Side-chain preferences of an antibody Fv against 4-oxalocrotonate tautomerase

The antibody covers a patch of bacterial 4-oxalocrotonate tautomerase formed by helical segments and the loops beside them. The surface is largely polar and rich in acidic side chains, with an arginine on one helix and, on another, a histidine shortly before the chain turns out through a glycine. All structures and outcomes described here come from evaluating computed interfaces, and none has been measured.

Target sequence: MPLLRIDMIEGRSDEDLQRLLDTVQSCVVEAFGVPETDRYQIVHEHKPGRMVFLDTGLGFTRSDQMISIQFFTSPRTHVEKMKVYKLLAENLEHTCGLDPNDLLISVFTNREEDWSFAQGEAQYVTGRLP

Starting Fv: VH: QVQLTESGPGLVAPSQSLSITCTVSGFSLTDYDVHWVRQPPGKGLEWLVVIWVFGDTDYNSALKSRLSISKDNSKSQVFLKMNSLQTDDTAMYYCARGYRMDYWGQGTTLTVSS VL: DIELTQSPATLSVTPGDSVSLSCRASQSVSNKLHWYQQKSHESPRLLIKYISTLLSGIPSRFSGSGSGTDFTLSINSVETEDFGMYFCQQSTNTPWTFGGGTKLEIK

The predicted pose of the binder on its target:
Amino acid sequence: MPLLRIDMIEGRSDEDLQRLLDTVQSCVVEAFGVPETDRYQIVHEHKPGRMVFLDTGLGFTRSDQMISIQFFTSPRTHVEKMKVYKLLAENLEHTCGLDPNDLLISVFTNREEDWSFAQGEAQYVTGRLP
Amino acid sequence: QVQLTESGPGLVAPSQSLSITCTVSGFSLTDYDVHWVRQPPGKGLEWLVVIWVFGDTDYNSALKSRLSISKDNSKSQVFLKMNSLQTDDTAMYYCARGYRMDYWGQGTTLTVSS
Amino acid sequence: DIELTQSPATLSVTPGDSVSLSCRASQSVSNKLHWYQQKSHESPRLLIKYISTLLSGIPSRFSGSGSGTDFTLSINSVETEDFGMYFCQQSTNTPWTFGGGTKLEIK
């Protein structure tokens, strides 16, 4: 199960956001092989100046269109992670015009016991989810 | 290799409808949006319409009432229709790939003349 | 609609000269400003994306700069194959718009 926190500077229209979120979901489904219904996306829009991303000495330039995607997910393989990084960079550029220099991705791995979807139950642990 | 090829009627009378097909190869319409852009003879470029990967569309606001766009992902084809043609619709019509329009077709000429 | 104003309309130069072409937007386009070259009887060719990023295969004599509303395409030491039309284009808001173009021609 991937839960995504998506941080961006404010200013995108509702239509642009919808396309962005649909693109991200399509990339996650293809890379991780999860069902389309495994979709949890939280968008945080920030005022100008509230996201400070430098380049870690790598020599690329970011703009006010920058996006950070944090994955909170059950374990993913090296191959799956490389695939989702590539698909997100390519498809967000293709469909949303996001400069690949503006995309930061980080992945946090958790376990089945770290999920409670509702009712105070850990549904993977109790077996209501496989 | 990425290719886009436009095909259309060439010559059309005023008040008729235009139908142009963009056939693509080297990429999938499930991965890339396609745009239509026109260029009247000796003039600049005018963006007309886009069909996005998921099938949603955006139109040039001045032409929206006369334009429609659709696609068939399995045939790798994008279709442009324009109704109520006028002589000032005479132009080269291009299709182009992707948000940044990095690949263009060779264009097809439309002449609207009585 | 976002208007893009290019200047000059025509620029006559000798090969070896260095030139700058201007594009001014009627409102901020952030970094979604792109440059195209169009030679006679050819389709437009994307040169530069996101203000300053050269496409693969574009010579390093081309560069882009600017921010917000004011943008510049620079050609250091113009070569004979560089003559033609140059357009800026914004992809910030629909409808997407092009500038009117700058014709680079031999003096």

Numbering runs sequentially along each chain. Binder residues are marked VH or VL, and unmarked residues belong to the target. In the starting model, VH CDR2 lies against Arg19, Asp22 and Thr23, while VL CDR1 reaches Ser63 to Gln65. Both chains converge on the stretch from Glu93 to Asp99. Each variant is made from, and compared with, the best design so far, called the parent.

Introducing VH D58Y is predicted to lower binding sharply. The original aspartate only grazes the target's Arg19, and the tyrosine variant yields no reliable pose. So light a contact does little to explain the loss, although added bulk or the removal of negative charge near the arginine could contribute.

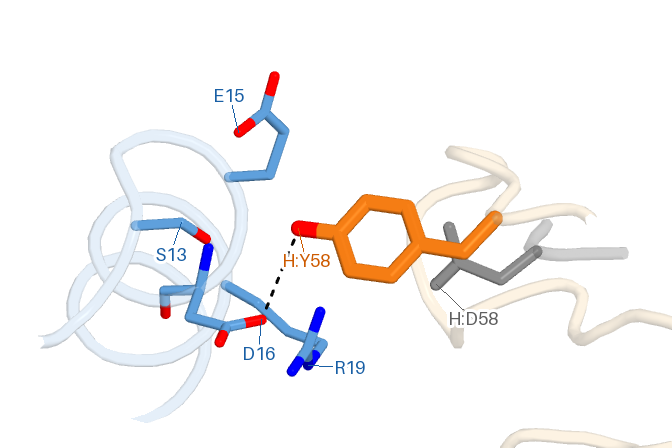
VH D58Y near target Glu15, Asp16 and Arg19, with the old side chain in gray, the new one in orange and target residues in blue. Dashes in these pictures mark polar contacts in a single prediction; only those that persist from model to model count as bonds in the text.

With VL T92Q, modelled binding drops. The threonine, in CDR3, has no consistent contact with the target, and the variant with the longer glutamine cannot be placed with confidence. The contacts leave this result unexplained.

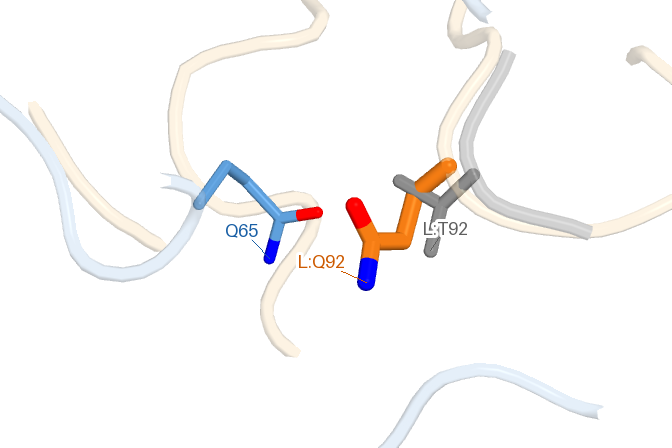
VL T92Q beside target Gln65.

Versus the parent, VH D56K is predicted to bind far worse. The aspartate forms a salt bridge with Arg19, and lysine puts a positive charge in its place. No dependable pose emerges, but exchanging attraction for repulsion is the likely cause.

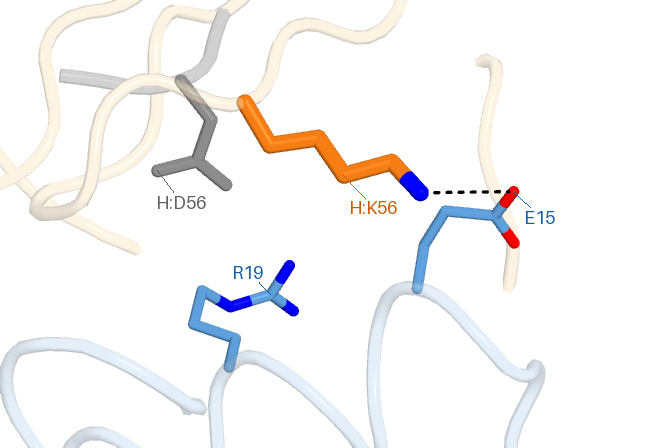
VH D56K with target Glu15 and Arg19.

The VH Y99Q variant's predicted affinity sinks below the parent's. This CDR3 tyrosine rests against Thr95, Cys96 and Gly97, and its backbone hydrogen-bonds to the backbone of His94. Glutamine could in principle keep that bond, but its placement is uncertain. The broad ring probably supplies a fit over the helix end that a flexible amide cannot.

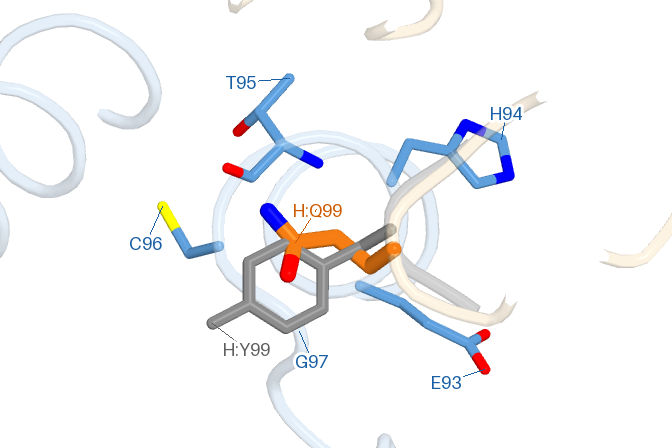
VH Y99Q with the target stretch from Glu93 to Gly97.

Introducing VH D31Q and VH D58E together is expected to raise binding. At VH position 31, glutamine brushes His94 and Thr95 just as aspartate does. At VH position 58, glutamate keeps the negative charge but gives up the marginal contact with Arg19. Removing one acid facing an acidic surface may help, yet no new contact explains the gain and neither edit can be credited alone. Both are carried into the new parent.

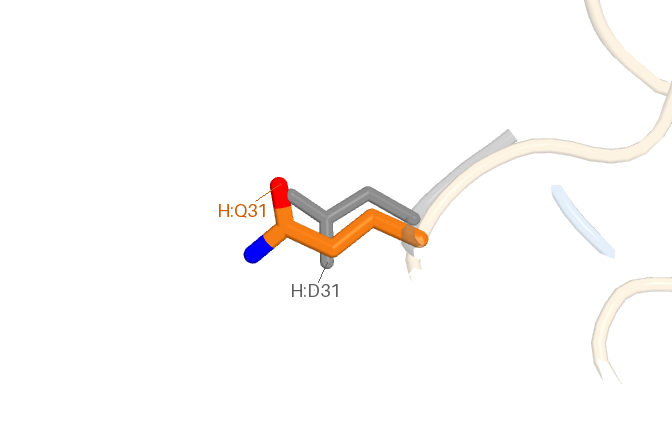
VH D31Q, with no target residue near enough to be drawn.

With VL Y50F, modelled binding rises. The tyrosine lies against Glu93, Gly97, Leu98 and Asp99, and hydrogen-bonds to Glu93 and the Gly97 backbone. Phenylalanine keeps the packing without those bonds, and the bond from VL Lys32 to the Cys96 backbone also disappears. The ring thus appears to be the useful part. A buried hydroxyl must shed its water, and its hydrogen bonds here may not repay that cost. The edit joins the parent.

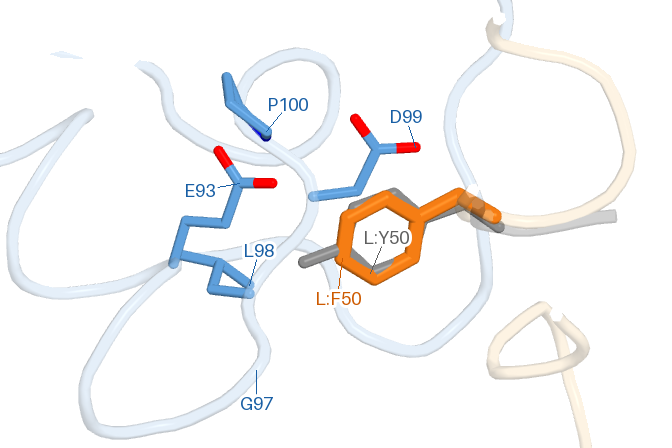
VL Y50F with target Glu93, Gly97, Leu98 and Asp99.

Versus the parent, the combination of VH D33S and VL S30R is computed to bind much worse. VH Asp33 lightly touches His94 and Thr95, while VL Ser30 hydrogen-bonds to Asp64. Arginine might seem a natural partner for that acid, but it may be too long for a site that serine already reaches. The variant has no trustworthy pose, and either edit could be responsible.

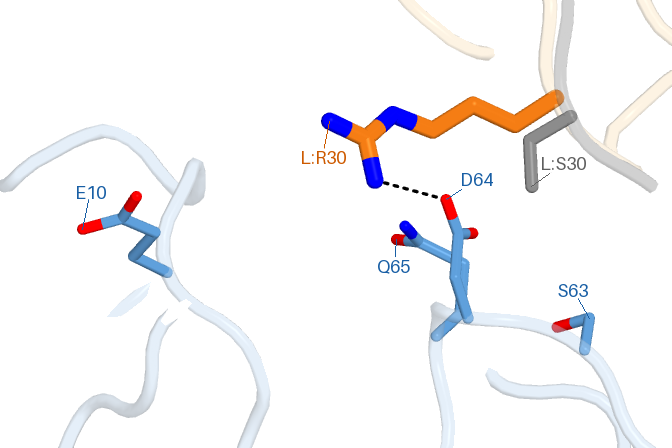
VL S30R with target Ser63, Asp64 and Gln65.

The VH G98I variant's predicted affinity falls far below the parent's. The glycine makes only slight contact with His94, and no settled pose is found with isoleucine. A branched side chain may crowd this spot or reshape CDR3, disturbing the neighbouring VH Tyr99.

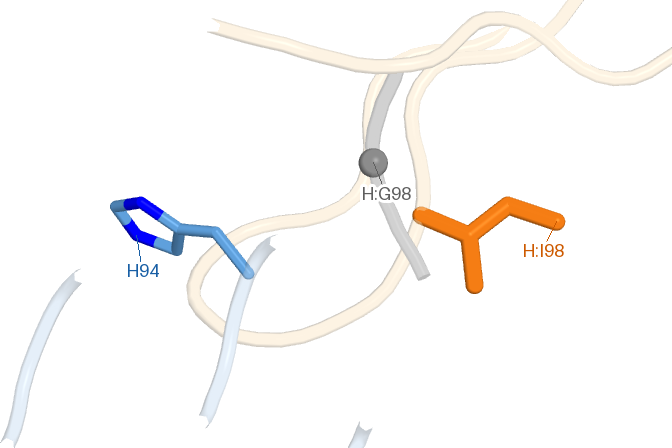
VH G98I beside target His94.

Introducing VH Y32L with VH W52T is predicted to weaken binding greatly. The tyrosine both leans on His94 and hydrogen-bonds to it, and the tryptophan lies against Arg19. Leucine cannot make a side-chain hydrogen bond, and threonine offers much less surface than an indole ring. Losing these aromatic contacts plausibly explains the result, though the variant's geometry is unresolved and the two effects cannot be separated.

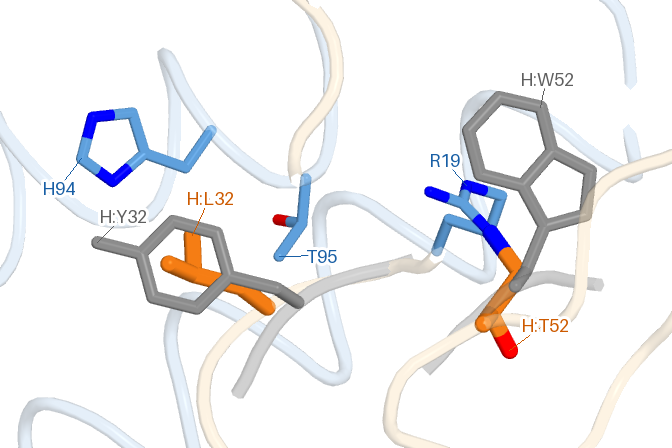
VH Y32L and VH W52T with target Arg19, His94 and Thr95.

With VL S30Y, modelled binding drops steeply. The edit removes the serine that hydrogen-bonds to Asp64, and no convincing pose results. Tyrosine also has a hydroxyl, but holds it much farther from the backbone. This single edit suggests that the site needs a small side chain, which is consistent with the earlier variant carrying arginine there.

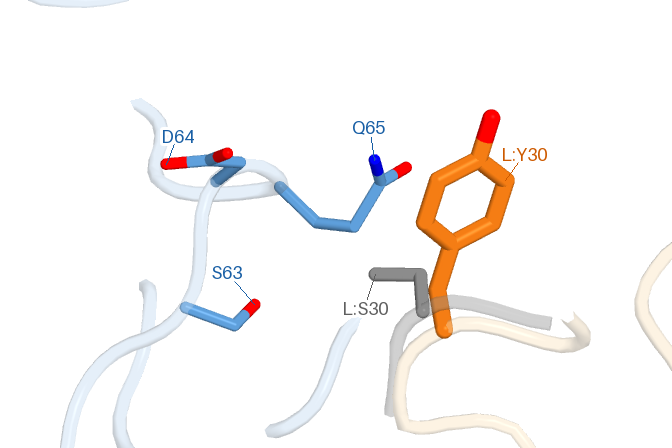
VL S30Y with target Ser63, Asp64 and Gln65.

Versus the parent, VH R100W is predicted to bind worse. The arginine lies along Glu93 and forms a salt bridge with it. Tryptophan contacts both Glu93 and His94 but cannot pair charges, and a hydrogen bond that VL Asn31 makes to Asp99 in the parent is lost. The added aromatic contact apparently does not compensate for placing a bulky ring against an acid.

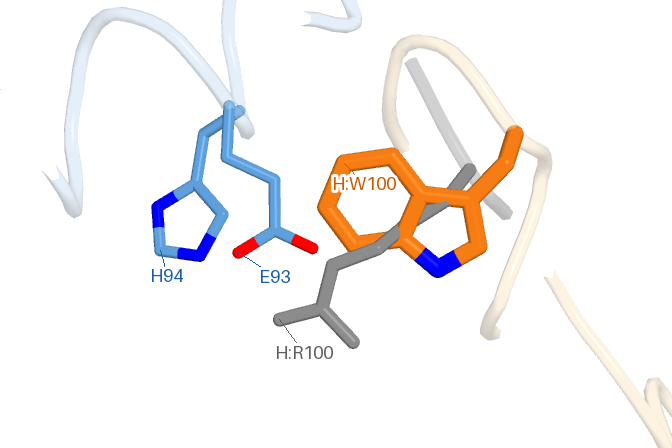
VH R100W with target Glu93 and His94.

The VH R100T variant's predicted affinity rises above the parent's. Threonine hardly reaches Glu93, and it too gives up the salt bridge and the bond between VL Asn31 and Asp99. Those losses therefore cannot by themselves explain the tryptophan result, and the contacts offer no direct reason for this gain. One reading is that a small side chain relieves crowding around Glu93, which has another charged partner in VL Lys49. This variant becomes the parent.

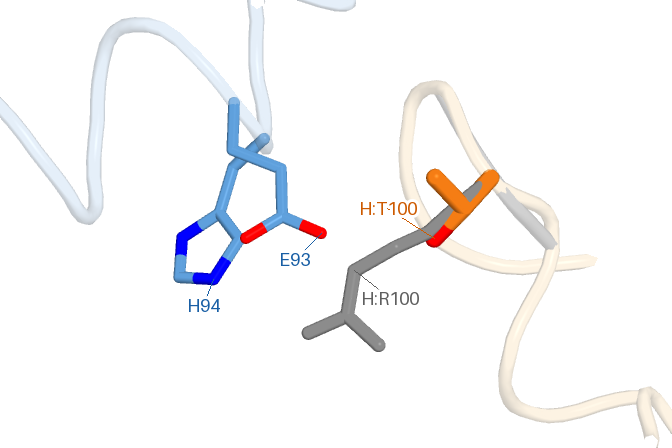
VH R100T with target Glu93 and His94.

Introducing VH D33Y and VL N31G is expected to lower binding severely. VH Asp33 only skims His94 and Thr95, whereas VL Asn31 sits against Ser63 and hydrogen-bonds to it and to Asp102. Glycine removes that amide altogether, and tyrosine adds bulk near the helix end. Either could be damaging, and no reliable pose is available to distinguish them.

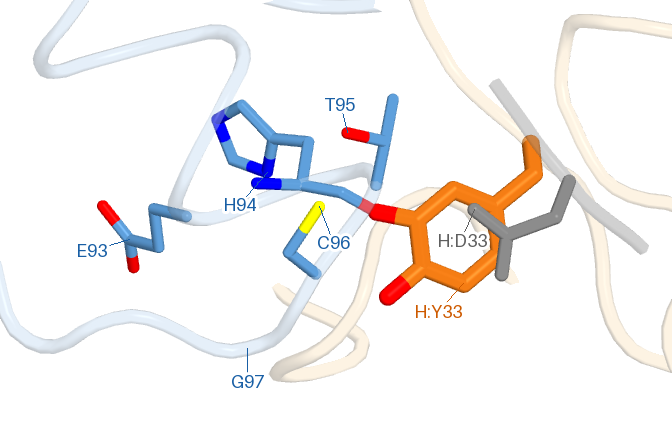
VH D33Y with the target stretch from Glu93 to Gly97.

With VH W52G and the reversion VL F50Y, modelled binding falls by a wide margin. Glycine loses the tryptophan's contact with Arg19 and finds no lasting substitute. The restored tyrosine keeps the ring packing and regains its hydrogen bonds to Glu93 and the Gly97 backbone. Since tyrosine is the less favored residue in the earlier direct comparison, both edits may contribute to the loss.

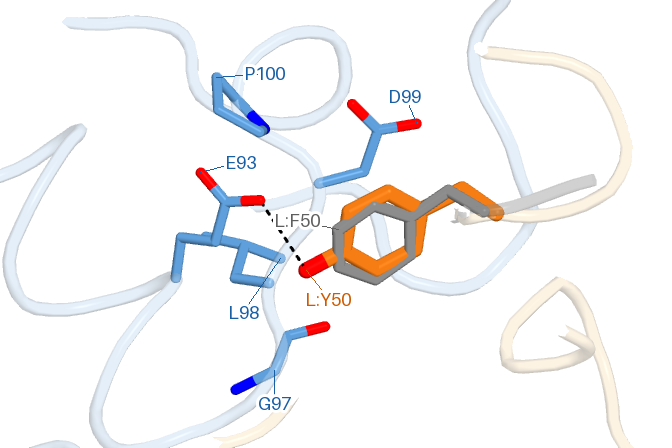
VL F50Y with target Glu93, Gly97, Leu98 and Asp99.

Versus the parent, VH W52Q is computed to bind worse. Glutamine replaces the ring contact with a hydrogen bond to Arg19, and VH Thr100 now rests against Glu93. However, the salt bridge from VH Asp56 to Arg19 disappears, as does the parent's contact between VL Lys32 and Gln65. Aromatic faces suit the flat, charged end of arginine, and the tryptophan may also hold Arg19 in position for its acidic partner.

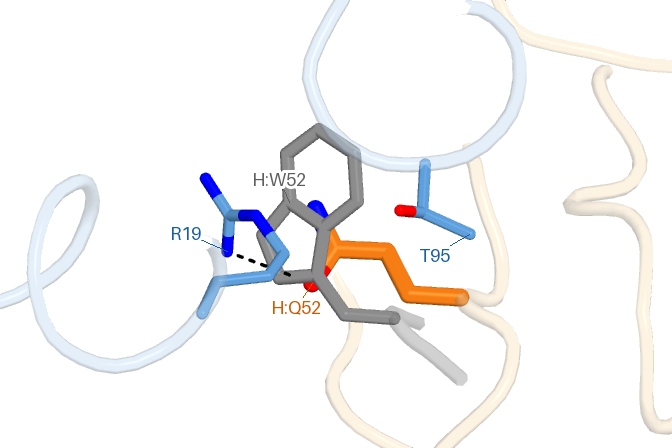
VH W52Q with target Arg19 and Thr95.

For the variant combining VH W52G and VH D56E, predicted affinity sinks far below the parent's. Glutamate keeps the salt bridge and lies along Arg19, and VH Asp33 gains a salt bridge to the same arginine, but glycine scarcely meets it. Elsewhere, VH Tyr32 loses its hydrogen bond to His94, VH Val53 leaves Thr95, and VL Lys32 leaves Gln65. The edits are not separated here, but extra charge pairing seems unable to replace the tryptophan's shape.

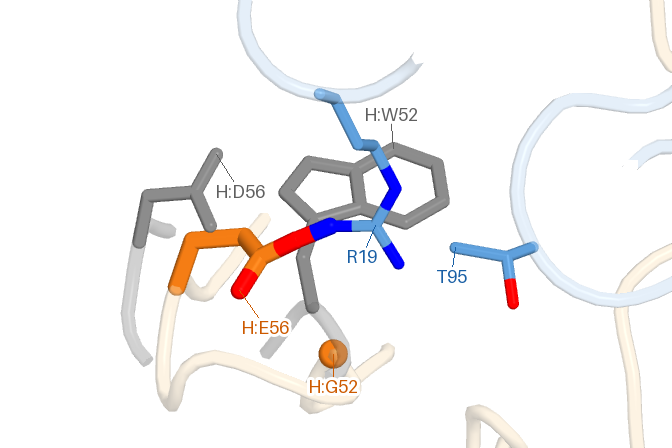
VH D56E and VH W52G with target Arg19 and Thr95.

The best design overall carries VH D31Q, VH D58E, VH R100T and VL Y50F. It is predicted to bind far better than the starting Fv, and its interface is modelled with moderate confidence.

Final Fv: VH: QVQLTESGPGLVAPSQSLSITCTVSGFSLTQYDVHWVRQPPGKGLEWLVVIWVFGDTEYNSALKSRLSISKDNSKSQVFLKMNSLQTDDTAMYYCARGYTMDYWGQGTTLTVSS VL: DIELTQSPATLSVTPGDSVSLSCRASQSVSNKLHWYQQKSHESPRLLIKFISTLLSGIPSRFSGSGSGTDFTLSINSVETEDFGMYFCQQSTNTPWTFGGGTKLEIK

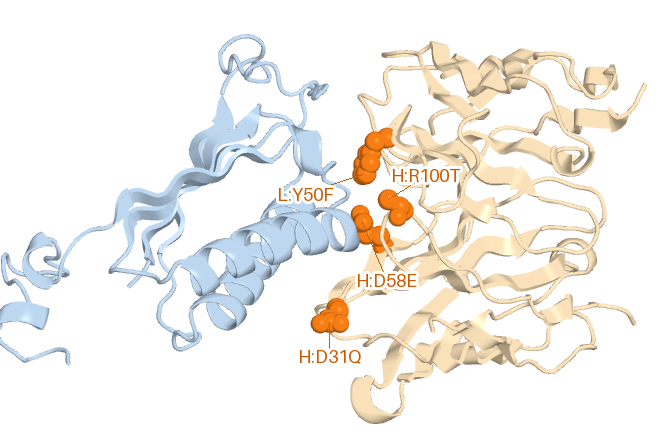
The final complex, with the target in pale blue, the binder in pale orange and side chains that differ from the start as orange spheres.

Against this target, the predictions favor aromatic packing supported by well-placed polar contacts. Arg19 is best served by tryptophan at VH 52 together with an acid at VH 56, while VH Phe54 covers nearby Asp22 and Thr23. The stretch from Glu93 to Asp99 favors tyrosine at VH 99 and phenylalanine at VL 50, where the ring does better without a hydroxyl. The best design also retains VH Tyr32 on His94, VH Val53 on Thr95, VL Lys49 paired with Glu93, and VL Asn31 bonded to Ser63 and Asp102, although none of these is tested alone. Small polar residues are preferred at VL 30, where serine meets Asp64, and at VH 100, where threonine outperforms both arginine and tryptophan. VH Gln31 and VH Glu58 are supported only as a pair, and the latter sits close to the like charge of Asp16.

The predictions disfavor a positive charge at VH 56, loss of the rings at VH 52 and VH 99, glutamine at VL 92, and bulky replacements at VH 58, VH 98, VH 100 or VL 30. Positions with little direct contact are not necessarily free to change, and in these models an additional hydrogen bond or salt bridge often counts for less than a side chain that fits.